# Mutating a minibinder against ThiS

The target is the thiamine biosynthesis protein ThiS from Actinomycetes: MTTPTITVTLHGETTTLPACTVADIVARVTGTDNPQGVAIAVNNHVVVRSTWDQPLADGDTIEVLTAVQGG

The starting binder has 94 residues: SEEIREAAREFIARLREAIQENQEDLEEIDEEIESDLEEAAIALLQRLKRRRARASSSSKPATRPMNFEYNGRNYRLTFEFFGDTIRPHAEEIR

Predicted structure:
């Protein structure tokens, strides 16, 4: 009850979560803390792996993009 | 694929050019960040290529712009598609 929550849009779907970071979203979506071939955009801003500890704010729009091994 | 990897390399080159436009940015992008950006570019391009194929049209010459912040500066990143050719653009914005 004392833990703040935020509401974010993830791939076009509204989701309410406890306050968390980009890294937490990556783990939620990919199932691992250190996936390969993953790109993150928050509000159309690319968030590089070294800054995944960035906190998310209420109203953020997140896209997690995964690369397919093409050849 | 080779096409997407080439476009990712061109994206990095365009970003370097945009950074170099400010003469005080004579240093290269940090290698770890550059590697992350290249990986991100590959992932983004594969998704965008898949979406274009699904649309059954080649009438979309440019993609949704994305932003990237580096050393307190913001850059707008765009990819244009002309058939099988991908043309990346990067420019500093305020």
């Amino acid at each position: 009850m004392t833990t703040p929550t935020i509401t974010v849009t993830l791939h076009g779907e509204t989701t309410t979560l406890p306050a968390c970071t980009v890294a937490d979203i990556v783990a939620r979506v990919t199932g691992t803390d250190n996936p390969q071939g993953v790109a993150i955009a928050v509000n159309n801003h690319v968030v590089v792996r070294s800054t995944w500890d960035q906190p998310l704010a209420d109203g953020d729009t997140i896209e997690v993009l995964t690369a397919v091994q093409g050849g | 694929s080779e096409e997407i990897r080439e476009a990712a390399r061109e994206f990095i080159a365009r970003l370097r050019e945009a950074i170099q436009e400010n003469q005080e940015d004579l240093e290269e992008i940090d290698e770890e960040i550059e590697s992350d950006l290249e990986e991100a570019a590959i992932a983004l391009l594969q998704r965008l290529k898949r979406r274009r194929a699904r649309a059954s049209s080649s009438s979309k010459p440019a993609t949704r712009p994305m932003n990237f912040e580096y050393n307190g500066r913001n850059y707008r990143l765009t990819f244009e598609f002309f058939g099988d050719t991908i043309r990346p653009h990067a420019e500093e914005i305020r």

The site combines the target's strand residues Ala39, Ala41, Glu63 and Leu65 with neighboring loops, which the binder meets mainly through its second helix and first strand. All structures and binding outcomes here are computed, not measured.

Each variant is built from, and compared with, the working design, meaning the best so far. Residues belong to the binder unless marked as the target's.

## S1N, N67F, N74E

Problem: Ser1 has no steady contact, Asn67 packs against target His45, and Asn74 grazes it. Classify the mutations' predicted effect on binding as increased, decreased or unchanged.

Solution: Increased; this becomes the working design. Phe67 keeps the backbone hydrogen bonds to target Asn44 and Val46 and packs against target Asn44 and His45. Glu74 hydrogen-bonds to that histidine, while Asn1 stays uninvolved. Surrounding the histidine plausibly helps, though neither mutation is tested alone.

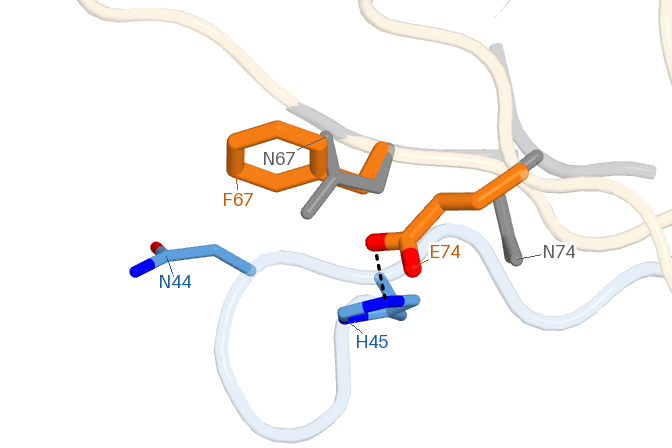
N67F and N74E near target Asn44 and His45, with old side chains gray, new ones orange and target residues blue. Here and below, any dashes link polar atoms that lie close in one sampled model; the description keeps to bonds found in a majority of the models.

## E32D, E74Q, F81L

Problem: Glu32 touches target Ser50, Glu74 hydrogen-bonds to target His45, and Phe81 has no steady contact. Is this variant predicted to bind worse?

Solution: Yes, worse. Asp32 loses its contact, Gln74 only brushes the histidine, and Leu81 remains uninvolved. Shortening one acid and neutralizing another may both cost something.

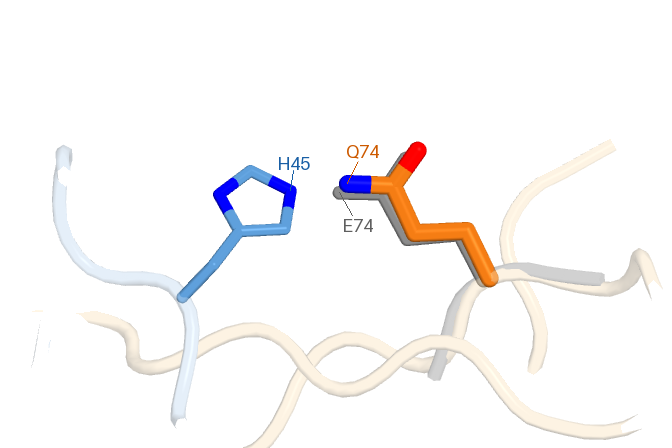
E74Q beside target His45.

## M66F

Problem: Met66, on the first strand, rests against target Val46. Would you expect phenylalanine to improve on the working design?

Solution: Yes, a predicted improvement, and it is kept. Phe66 packs against target Ala41 and Leu65 instead. Its broad, rigid ring probably covers this hydrophobic patch better than flexible methionine.

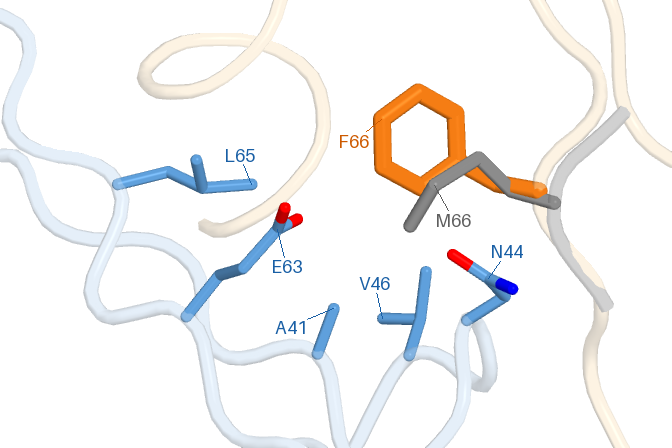
M66F among target Ala41, Val46 and Leu65.

## R47Q, F66T

Problem: Helical Arg47 lies against target Leu65 and Thr66, hydrogen-bonding to the latter's backbone. Phe66 covers target Ala41 and Leu65. With these mutations, would the modelled complex be more or less stable?

Solution: Less stable. Gln47 retains only target Leu65, and Thr66 leaves the patch. Both smaller side chains probably bury less surface.

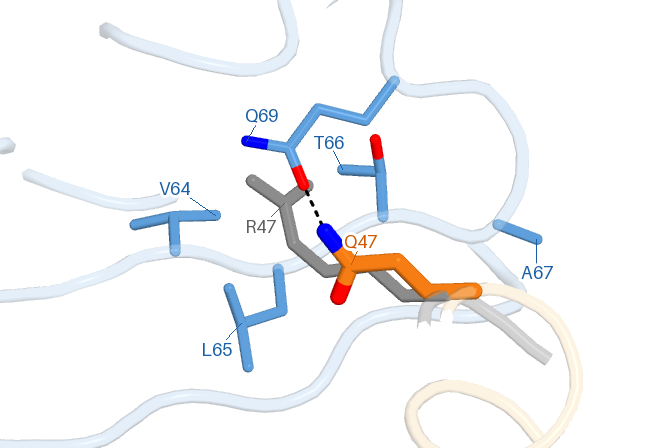
R47Q near target Leu65 and Thr66.

## E24P, F66R, F68L

Problem: Loop residue Glu24 has no steady contact, Phe66 covers the hydrophobic patch, and Phe68 touches target Val46. Does predicted binding increase, decrease or hold?

Solution: It decreases sharply. Arg66 forms a salt bridge with target Glu63 but abandons the patch, and Leu68 makes only glancing contact. The charge pair apparently cannot replace the aromatic packing, though Pro24 might also disturb the fold.

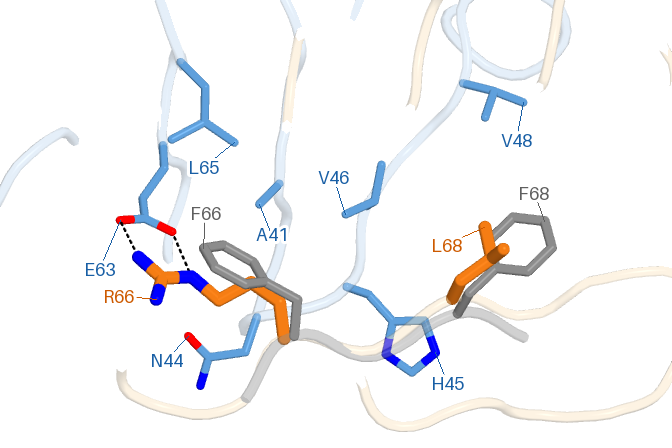
F66R and F68L near target Ala41, Val46, Glu63 and Leu65.

## A43S, F66M

Problem: Helical Ala43 sits against target Gly37 and Val38, and Phe66 against target Ala41 and Leu65. Will this variant bind worse in the model?

Solution: Yes, far worse, with no reliable placement on the target. The first variant docks with Met66 and differs only at position 43, which implicates serine. Its hydroxyl may be costly to bury there.

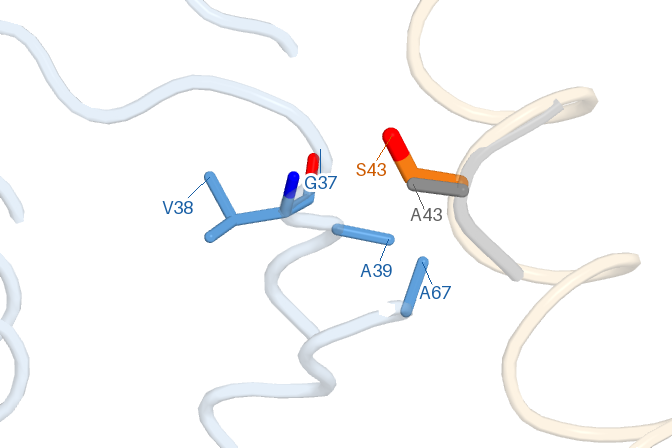
A43S, overlaid on the earlier design's pose, near target Gly37 and Val38.

## D36S

Problem: Helical Asp36 lies against target Val48 and Arg49 and hydrogen-bonds to target Ser50, including its backbone. Is serine predicted to be an improvement?

Solution: No, a step backward. Ser36 keeps only target Val48. It probably lacks the reach and charge that let a carboxylate anchor this loop.

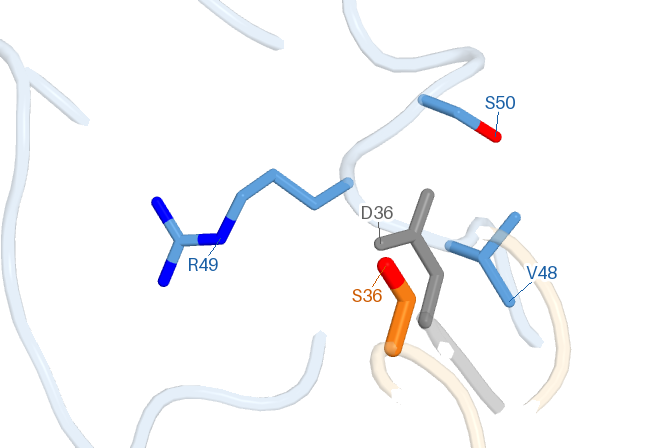
D36S beside target Val48, Arg49 and Ser50.

## D36E, A43L, R54T

Problem: Asp36 holds target Ser50, Ala43 touches target Gly37 and Val38, and Arg54 has no steady contact. Would these mutations make the computed complex more or less stable?

Solution: Less stable. Glu36 bonds to the backbone of target Arg49 instead. Leu43 adds target Ala39, Leu65 and Ala67, but Glu39 loses its salt bridge to target Arg49. The larger side chains may displace the helix despite touching more.

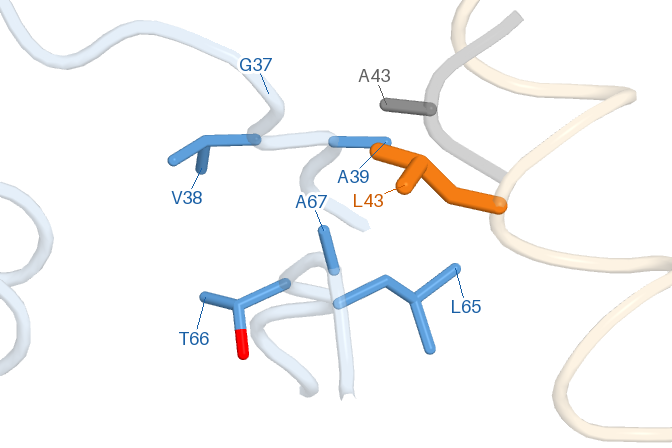
A43L near target Gly37, Val38, Ala39, Leu65 and Ala67.

## E39I

Problem: Helical Glu39 forms a salt bridge with target Arg49. Classify isoleucine's predicted effect on binding.

Solution: Decreased. Ile39 packs against target Gly37 and Val38, the binder shifts, and Asp36 loses its bonds to target Ser50. The salt bridge likely helps position the helix.

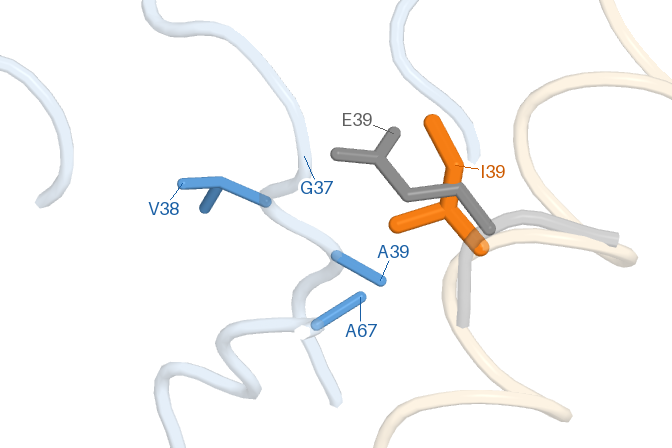
E39I, with the old binder overlaid on the new pose, near target Gly37 and Val38.

## I33T, R64K

Problem: Ile33 skims target Val48, Ser50 and Thr51. Arg64, in a loop, hydrogen-bonds to target Asn44 and pairs with target Glu63. Is this variant expected to bind worse?

Solution: Yes, worse. Lys64 preserves both interactions, but Thr33 has no steady contact and Asp36 releases target Ser50. That loss may matter, though it cannot be assigned to either mutation.

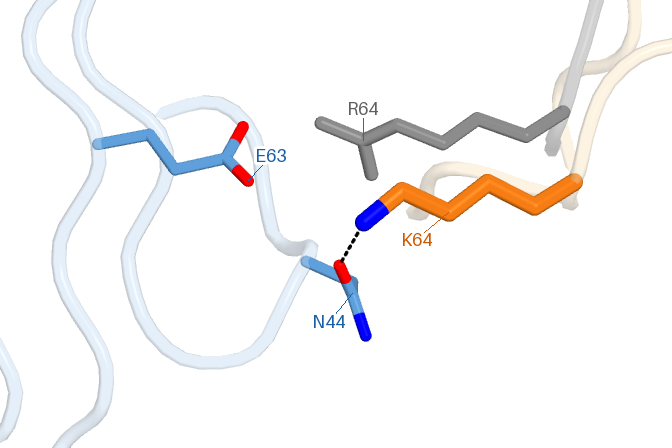
R64K beside target Asn44 and Glu63.

## L37R, R50N, R64Y

Problem: Leu37 packs against target Val48. Arg50 bonds to the backbone of target Ala67 and touches target Gln69, while Arg64 engages target Asn44 and Glu63. Do these mutations promise a predicted improvement?

Solution: No, a large step backward, without a dependable pose. Putting charge against a valine while removing both arginines probably disrupts several anchors together.

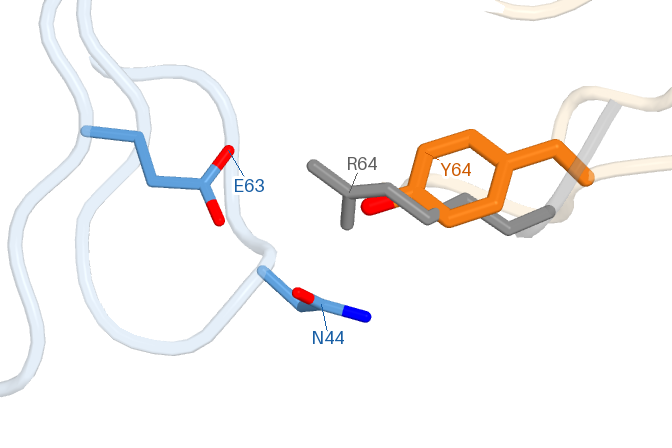
R64Y near target Asn44 and Glu63.

## N1S, R47Y

Problem: Asn1 has no steady contact. Arg47 lies against target Leu65 and Thr66, with a hydrogen bond to the latter's backbone. Would the modelled complex become more or less stable?

Solution: More stable; this becomes the working design. Tyr47 keeps the packing without the hydrogen bond, and Arg50 gains packing on target Ala67. With Ser1 uninvolved, a ring suiting this surface is the likelier explanation.

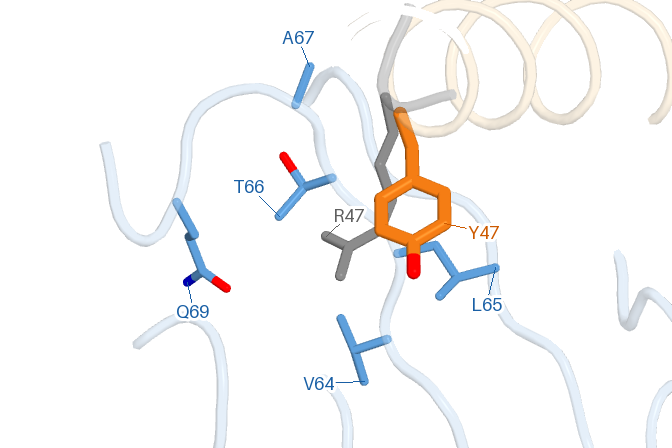
R47Y beside target Leu65 and Thr66.

## I12V, Y47R

Problem: Ile12, in the first helix, has no steady contact, and Tyr47 covers target Leu65 and Thr66. Is predicted binding increased, decreased or unchanged?

Solution: Decreased. Arg47 regains the backbone hydrogen bond but packs only against target Leu65, and Arg50 loses its added packing. This again suggests tyrosine is preferable, although Val12 could affect the fold.

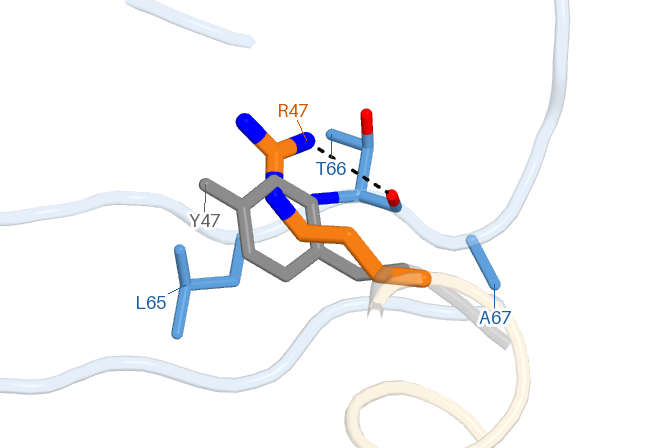
Y47R near target Leu65, Thr66 and Ala67.

## E80Q

Problem: Glu80, on the second strand, has no steady target contact. Is the glutamine variant predicted to bind worse?

Solution: No, about equally, and the working design stands. Gln80 has no steady contact either, so this charge seems unimportant.

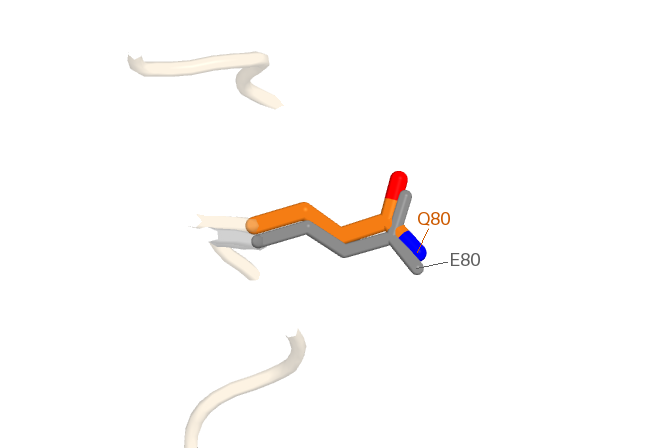
E80Q, with no target residue close enough to draw.

## D36A, E39I

Problem: Asp36 hydrogen-bonds to target Ser50, and Glu39 pairs with target Arg49. Is replacing both predicted to improve the working design?

Solution: No, it is far worse, and the model cannot place it confidently. Earlier single mutations at each position also hurt, so removing both acids probably leaves this loop unanchored.

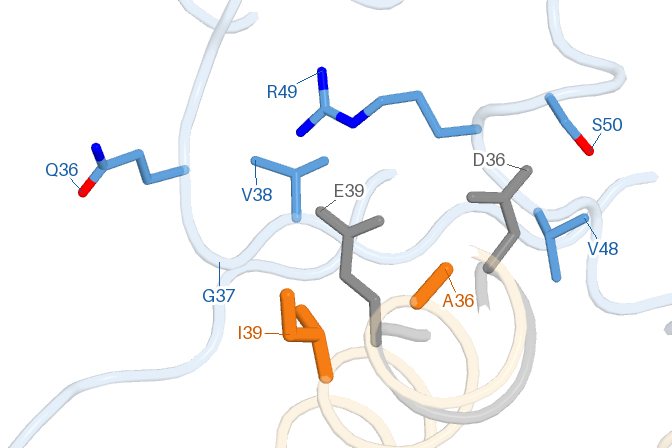
D36A and E39I near target Val48, Arg49 and Ser50.

## I33A, E39I, Y47A

Problem: Ile33 brushes target Val48 and Ser50, Glu39 pairs with target Arg49, and Tyr47 covers target Leu65 and Thr66. Would the predicted complex be more or less stable?

Solution: Much less stable. Ala33 and Ile39 make no steady contact, and Ala47 retains only target Leu65. Losing the salt bridge and ring together likely weakens separate parts of the helix's grip.

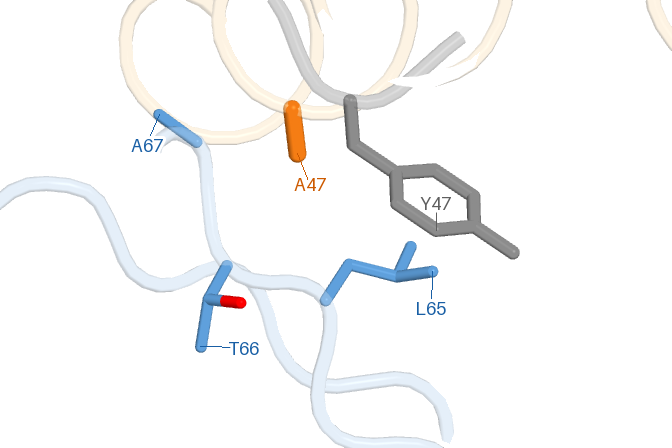
Y47A near target Leu65, Thr66 and Ala67.

## The resulting design

The best design carries R47Y, M66F, N67F and N74E, with position 1 back to serine. It is predicted to bind far better than the start, through a confidently modelled interface.

Its sequence is: SEEIREAAREFIARLREAIQENQEDLEEIDEEIESDLEEAAIALLQYLKRRRARASSSSKPATRPFFFEYNGREYRLTFEFFGDTIRPHAEEIR

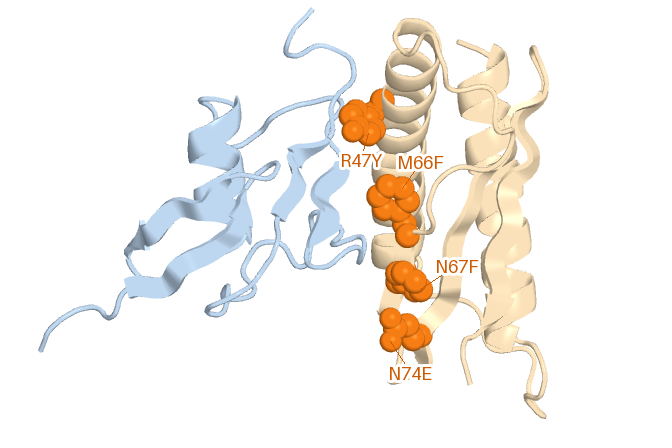
The final complex, with the target pale blue, the binder pale orange and side chains differing from the start as orange spheres.

## What this target wants

The predictions favor aromatic cover around target Leu65: Phe66 reaching target Ala41, and Tyr47 reaching target Thr66. They favor keeping the backbone pairing at position 67, with Phe67 and Glu74 around target His45.

The binder's helix fares best with Asp36 bonding to target Ser50, Glu39 pairing with target Arg49, and small, nonpolar Ala43 against target Gly37 and Val38. Leu37 on target Val48, Arg50 at target Ala67 and Arg64 at target Glu63 complete the interface, though they are only tested in combination.

The predictions disfavor removing either helical acid at 36 or 39, putting serine at 43, or trading the rings for smaller or charged side chains. Extra contacts appear to be a poor bargain when these anchors are lost.